The target is a DsbA family protein from a Candidatus Helarchaeota archaeon: MQPIKVVIFSDYLCPFCFLANEIVKRIKKKFNLNVIWRPYDLHPVRSMMPPIDSPYIKMAWLNVQRLAKENNIEIKLPSYLSLSRKALETAEFAREYSVFNECHNRIFNAYFLEGKDIENEKTLLEIVKELKLDLEELKQKWKEETYYNAIKNSIRELHSVGITAVPAFFIGNEKQRIMVGVHPQEQLEKVILKAQAEMEY

The starting binder is a nanobody (VHH) of 116 residues: QVQLQESGGGLVQPGGSLRLSCAASGDIFSILSMGWYRQSPGKQRELVATINFYGRTYHVYSVKGRFTISRENAKNAWYLQMNSLKPEDTGVYYCHAISNGQPPSWGQGTQVTVSS

The site combines a largely hydrophobic patch around the target's Leu13, Phe16, Ile57 and Ala60 with loops that expose backbone for hydrogen bonding. The binder's CDR2 reaches the target's Leu42–Pro44 and Gly162–Thr164 stretches, CDR3 lies along Val180–Val182, and CDR1 meets Phe16, Met59 and Ala165. Numbering is sequential along each chain, without an antibody scheme. All structures and effects on binding here are computational predictions, not measurements.

## Step 1: Ser33Tyr

Think of Ser33Tyr as a predicted downgrade to binding. The binder's Ser33, in CDR1, only grazes the target's Thr164 and Ala165, and with tyrosine the complex cannot be modelled reliably. A large ring may not fit so close to this loop. The starting design remains the running best.

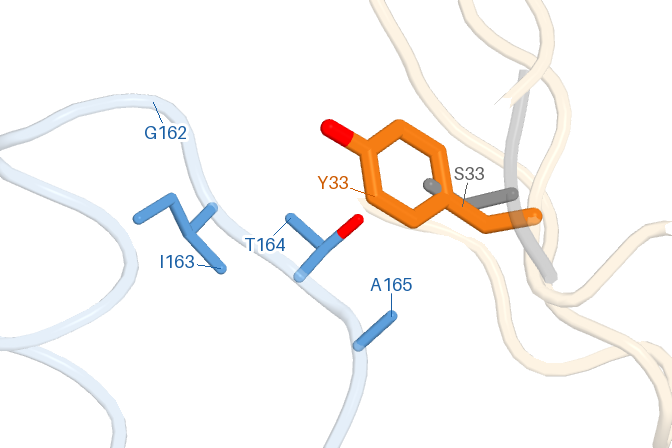
Ser33Tyr near the target's Thr164 and Ala165, with the old side chain gray, the new one orange and target residues blue. Only one of the repeated predictions is pictured each time, with dashes for its possible hydrogen bonds; the text goes by what most predictions agree on, which may be fewer bonds.

## Step 2: Arg56Trp

The Arg56Trp variant is predicted to be far less able to bind the target. In CDR2, Arg56 rests against the target's Tyr40, Pro44 and Ile155 and hydrogen-bonds to the backbone of Asp41. Tryptophan yields no dependable binding geometry, perhaps because its broad, rigid indole is too bulky here. The mutation is dropped.

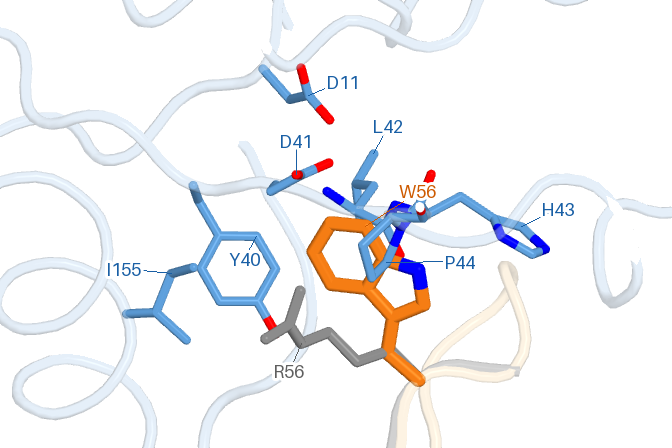
Arg56Trp, laid onto the earlier pose, near the target's Tyr40, Asp41, Pro44 and Ile155.

## Step 3: Thr50Val

With Thr50Val, the binder is expected to bind more weakly than the running best. Its Thr50, in CDR2, touches the target's Gly162 and hydrogen-bonds to Thr164, whereas the variant's placement is uncertain. Valine has nearly the shape of threonine but a methyl in place of the hydroxyl, which suggests that the polar group matters. Thr50 stays.

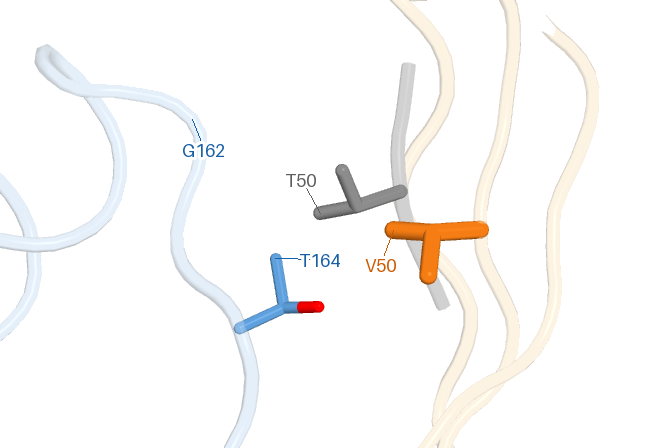
Thr50Val beside the target's Gly162 and Thr164.

## Step 4: Thr57Gly

Thr57Gly leaves the nanobody about as good a binder, by prediction. Neither threonine nor glycine at this CDR2 position keeps in contact with the target, so there seems little to gain or lose. The running best is unchanged.

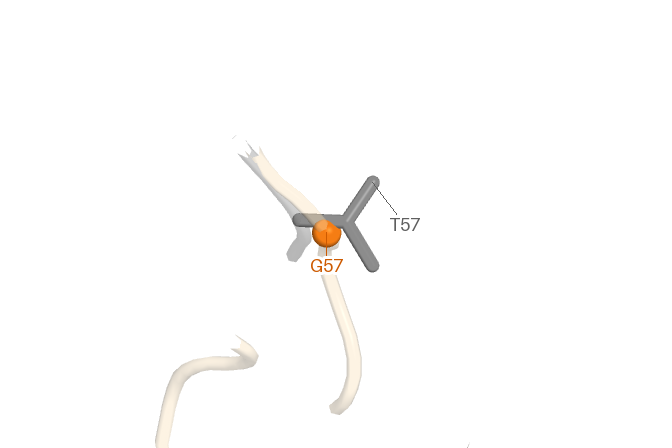
Thr57Gly, with the old binder laid onto the new pose and no target residue close enough to draw.

## Step 5: Asn52Gly and Arg56Phe

Computed binding by the Asn52Gly and Arg56Phe variant far surpasses that of the running best. Within CDR2, Gly52 gives up the asparagine's hydrogen bond to the backbone of the target's Thr164. Phe56 trades the arginine's contacts for a seat against the target's His43, Pro44 and Val45, a surface plausibly suited to a flat ring smaller than indole.

The binder also shifts. Its Ser33 now hydrogen-bonds to the target's Thr164, its framework Tyr37 bonds to the backbone of Gly162, and its Phe53 reaches Phe16. Contacts with the target's Val180 and Ile57, from Leu32 and Phe53 respectively, are among those lost. This step cannot divide the credit between the mutations, and both are carried forward.

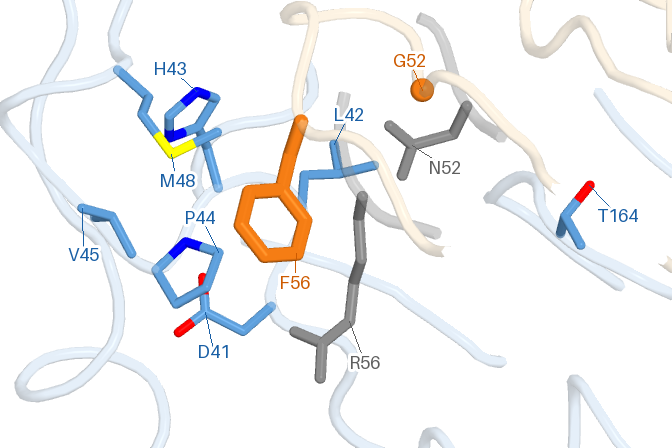
Arg56Phe and Asn52Gly near the target's His43, Pro44, Val45 and Thr164.

## Step 6: Ile31Leu and Ser99Phe

For Ile31Leu with Ser99Phe, the predicted verdict on binding is strongly unfavorable. In CDR1, Ile31 brushes the target's Tyr56, while Leu31 has no lasting partner. In CDR3, Ser99 skims the target's Val180, and Phe99 merely skims Ile178. The binder adopts a different pose, and these faint contacts do not explain so large a loss. Neither mutation is kept.

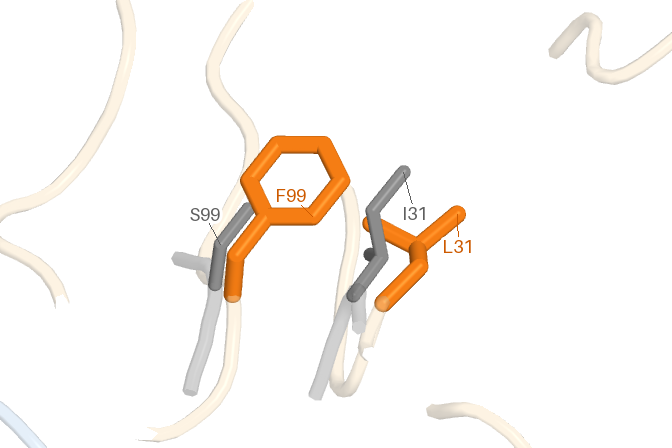
Ser99Phe and Ile31Leu, with the old binder laid onto the new pose and no target residue close enough to draw.

## Step 7: Ile31Arg and Tyr58Phe

Think of Ile31Arg with Tyr58Phe as a large downgrade to predicted binding. The first puts a charge where the binder lightly meets the target's Tyr56. The second removes the hydroxyl from a CDR2 ring lying against the target's His159. No trustworthy complex emerges, and either change could be responsible, so both are set aside.

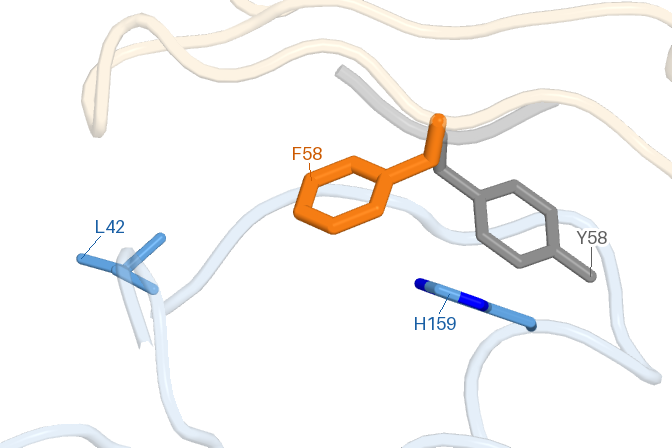
Tyr58Phe, laid onto the earlier pose, near the target's Leu42 and His159.

## Step 8: Thr50Ser

The Thr50Ser variant is predicted to be better able to bind the target. Both side chains lie against the target's Thr164, but with serine the binder's Ser33 gains contact with Ala165 and its Tyr54 with Pro50. Shedding a methyl may let the surfaces settle closer while preserving the hydroxyl that valine lacks. Ser50 joins the running best.

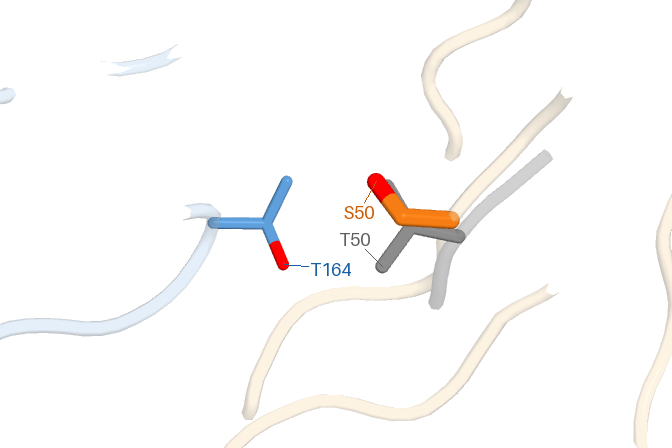
Thr50Ser beside the target's Thr164.

## Step 9: Tyr54Ala and Gly101Met

With Tyr54Ala and Gly101Met, the binder is expected to bind more weakly than the running best. Tyr54, in CDR2, sits among the target's Leu13, Leu42, His43, Pro50, Ile57 and Leu81 and hydrogen-bonds to the Leu13 backbone. Alanine retains only Leu42.

In CDR3, Met101 reaches the target's Leu67, Val182, His183 and Pro184, and the backbone pairing at this position moves from Val180 to Val182. The pose shifts, and the binder's Leu32 leaves the target's Phe16 and Ala165. Emptying the tyrosine's pocket is a plausible cost, though the mutations are not separated. Both are dropped.

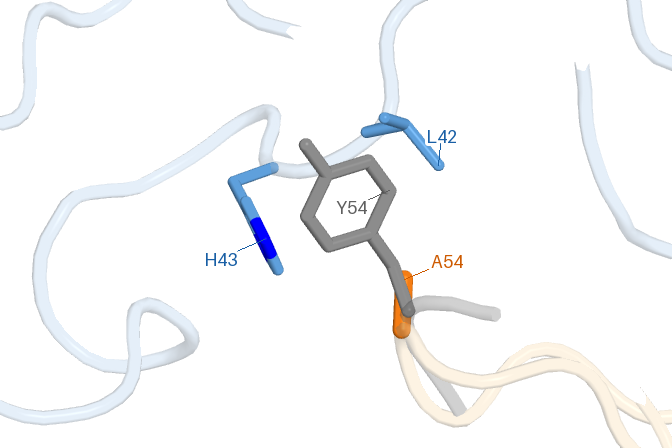
Tyr54Ala near the target's Leu42 and His43, with the old binder laid onto the new pose.

## Step 10: Phe53Tyr and Tyr54Met

Phe53Tyr with Tyr54Met leaves an about equally good binder in the model. Tyr53 keeps the phenylalanine's contacts with the target's Phe16 and Ala60 and adds Ile57, although the backbone hydrogen bond to Tyr56 goes. Met54 loses the bond to the target's Leu13 backbone but nestles against Leu13, Ile57 and Trp61. Hydrophobic bulk may thus supply much of what this pocket needs. The running best keeps Phe53 and Tyr54.

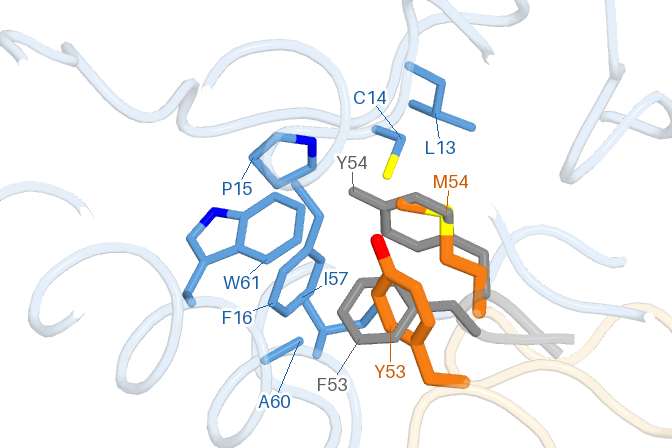
Tyr54Met and Phe53Tyr among the target's Leu13, Phe16, Ile57, Ala60 and Trp61.

## Step 11: Ser33Ala and Gly101Val

Predicted binding by the Ser33Ala and Gly101Val variant falls far behind that of the running best. The binder's Ser33 hydrogen-bonds to both the side chain and backbone of the target's Thr164, and its Gly101 pairs backbone to backbone with Val180. The variant has no reliable placement. Alanine removes a bonding hydroxyl and branched valine restricts the backbone, so either could do the damage. Neither is retained.

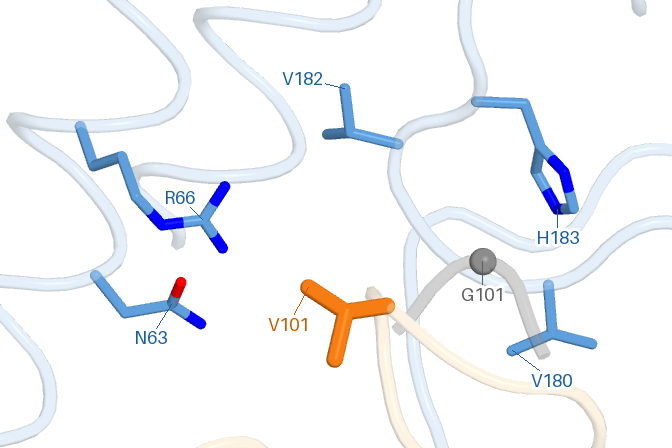
Gly101Val, laid onto the earlier pose, near the target's Val180, Val182 and His183.

## Step 12: Ser30Val and His96Gln

For Ser30Val with His96Gln, the computed verdict on binding is favorable. In CDR1, Ser30 scarcely reaches the target's Asn63, whereas Val30 sits against both Asn63 and Phe16, adding nonpolar surface beside an aromatic ring. In CDR3, His96 has no stable partner, but the flexible Gln96 hydrogen-bonds to the backbone of the target's Gly162.

Together these gains appear to outweigh the losses: the binder's Phe29 leaves the target's Met59, and its Ser33 loses Ala165 and the bond to the Thr164 backbone. The pair enters the running best.

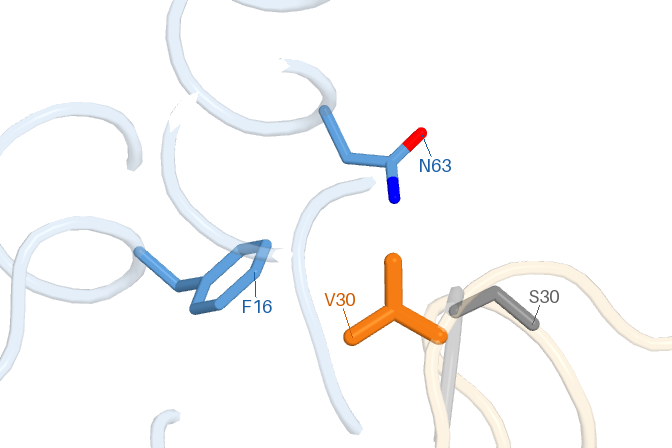
Ser30Val beside the target's Phe16 and Asn63.

## Step 13: Leu32Ala and Gly101Ala

Think of Leu32Ala with Gly101Ala as a steep downgrade to expected binding. Leu32, in CDR1, spans the target's Phe16 and Ala165, while the backbone of Gly101 bonds to the target's Val180 and His183. With both alanines, the complex is too uncertain to interpret. Lost hydrophobic filling or a less pliable CDR3 could account for this, and both mutations are discarded.

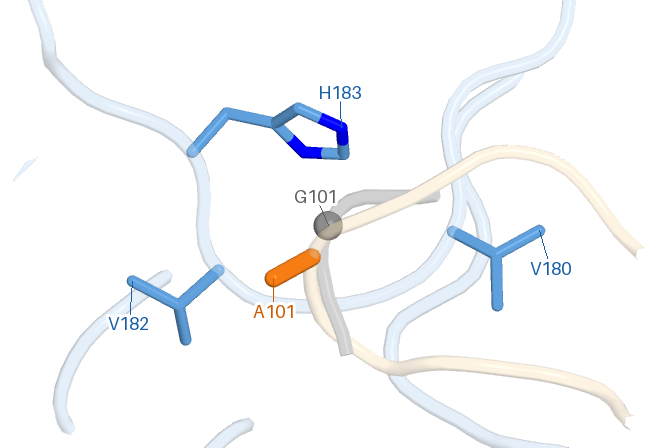
Gly101Ala, laid onto the earlier pose, near the target's Val180, Val182 and His183.

## Step 14: Phe29Leu

The Phe29Leu variant is predicted to be about as able to bind the target as the running best. In CDR1, Phe29 lies along the target's Asn63, Arg66 and Leu67, and leucine maintains none of these contacts. Their loss costs little, suggesting that this partly polar patch contributes only modestly. Phe29 stays.

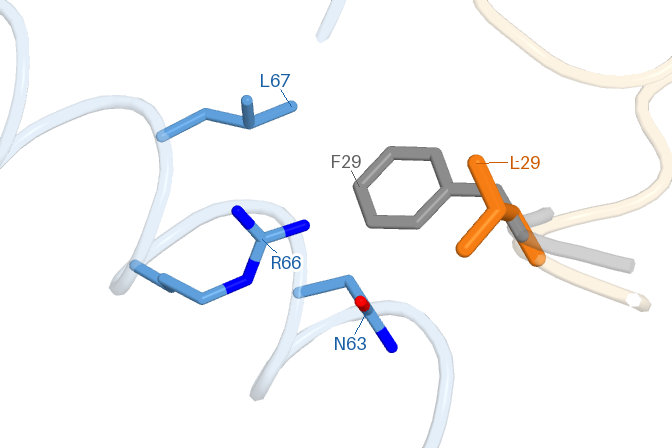
Phe29Leu near the target's Asn63, Arg66 and Leu67.

## Step 15: Leu32Tyr and Gly101Pro

With Leu32Tyr and Gly101Pro, the binder is expected to bind far more weakly than the running best. Its position on the target becomes uncertain. Tyrosine may crowd the space that leucine fills by the target's Phe16 and Ala165. Proline stiffens the loop and lacks a backbone NH, which could disrupt bonding along the target's Val180–His183 stretch. The effects cannot be separated, and neither mutation is kept.

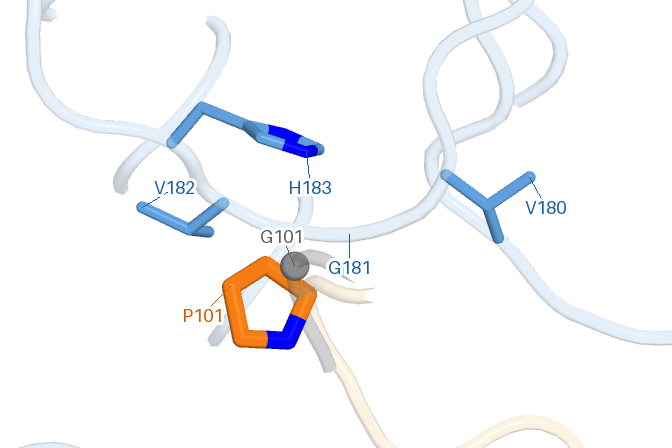
Gly101Pro, laid onto the earlier pose, beside the target's Val180 to His183.

## Step 16: Gly52Asn

Gly52Asn leaves the nanobody a comparable binder, as modelled. Glycine has no regular contact, while the restored asparagine hydrogen-bonds to the backbone of the target's Leu42. Other contacts are exchanged: the binder's Ser33 regains the target's Thr164 backbone, but its Tyr54 loses Pro50 and its Phe56 loses Val45. This neutral reversal suggests that Phe56 supplies most of the gain in step 5, although the background has since changed. Gly52 remains.

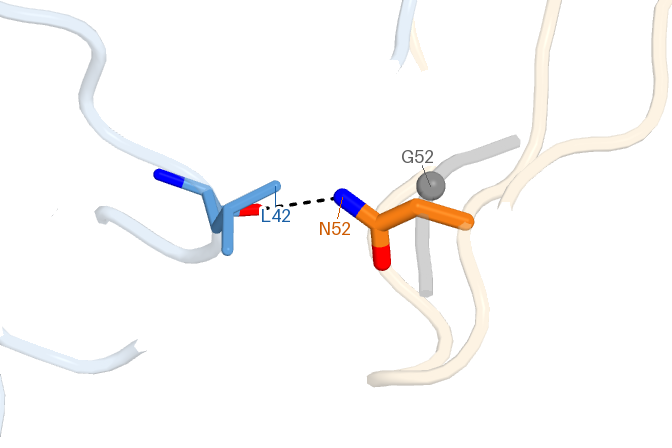
Gly52Asn beside the target's Leu42.

## Step 17: Phe29Leu and Ser50Gly

Computed binding by the Phe29Leu and Ser50Gly variant trails that of the running best by a wide margin. The binder's Phe29 borders the target's Asn63, Arg66 and Leu67, and its Ser50 abuts Thr164, but the variant gives no convincing complex. Since Phe29Leu alone is neutral in the same background, Ser50Gly is the likely cause. Like valine, glycine lacks a hydroxyl, and it may also loosen CDR2. Both mutations are dropped.

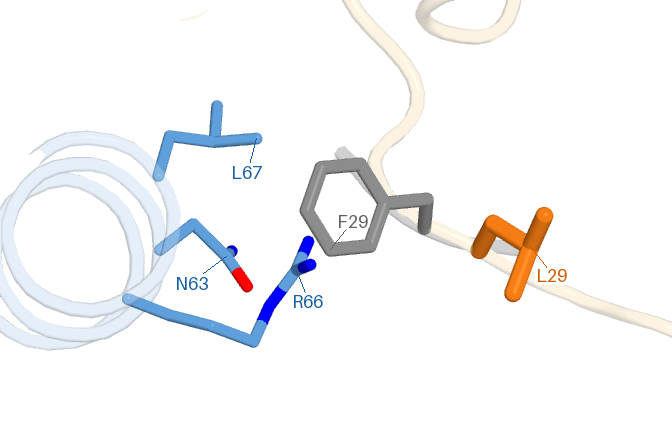
Phe29Leu beside the target's Asn63, Arg66 and Leu67.

## What the target asks of a binder

The best design overall comes from step 12 and carries Ser30Val, Thr50Ser, Asn52Gly, Arg56Phe and His96Gln. Its interface is modelled with confidence, and its predicted binding is far better than at the start.

Its sequence is: QVQLQESGGGLVQPGGSLRLSCAASGDIFVILSMGWYRQSPGKQRELVASIGFYGFTYHVYSVKGRFTISRENAKNAWYLQMNSLKPEDTGVYYCQAISNGQPPSWGQGTQVTVSS

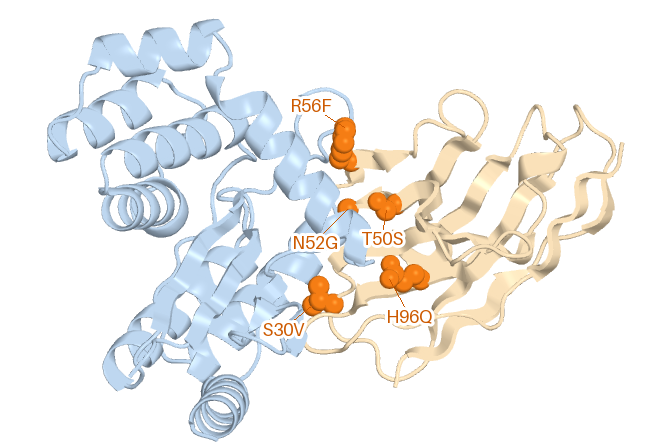
The whole final complex, with the target pale blue, the binder pale orange and side chains that differ from the start as orange spheres.

The predictions favor a hydrophobic CDR2: an aromatic ring at binder position 53 against the target's Phe16 and Ala60, tyrosine or perhaps methionine at 54 beside Leu13, and phenylalanine at 56 against His43–Val45. Along the target's Gly162–Ala165 loop, they favor small hydroxyl-bearing side chains at binder positions 33 and 50, with Tyr37 and Gln96 bonding to the Gly162 backbone. The support for Gln96 is shared with Val30, which joins Leu32 against the target's Phe16.

In CDR3, the binder's Asn100 and Gly101 bond to the target's Val180–His183 stretch. Keeping Gly101 and Leu32 is the cautious choice, since every replacement lowers predicted binding, though always alongside another mutation. Binder positions 29, 52 and 57 tolerate the single changes tried. The predictions argue against tyrosine at 33, tryptophan at 56 and loss of the hydroxyl at 50 and, less certainly, against emptying the pocket at 54.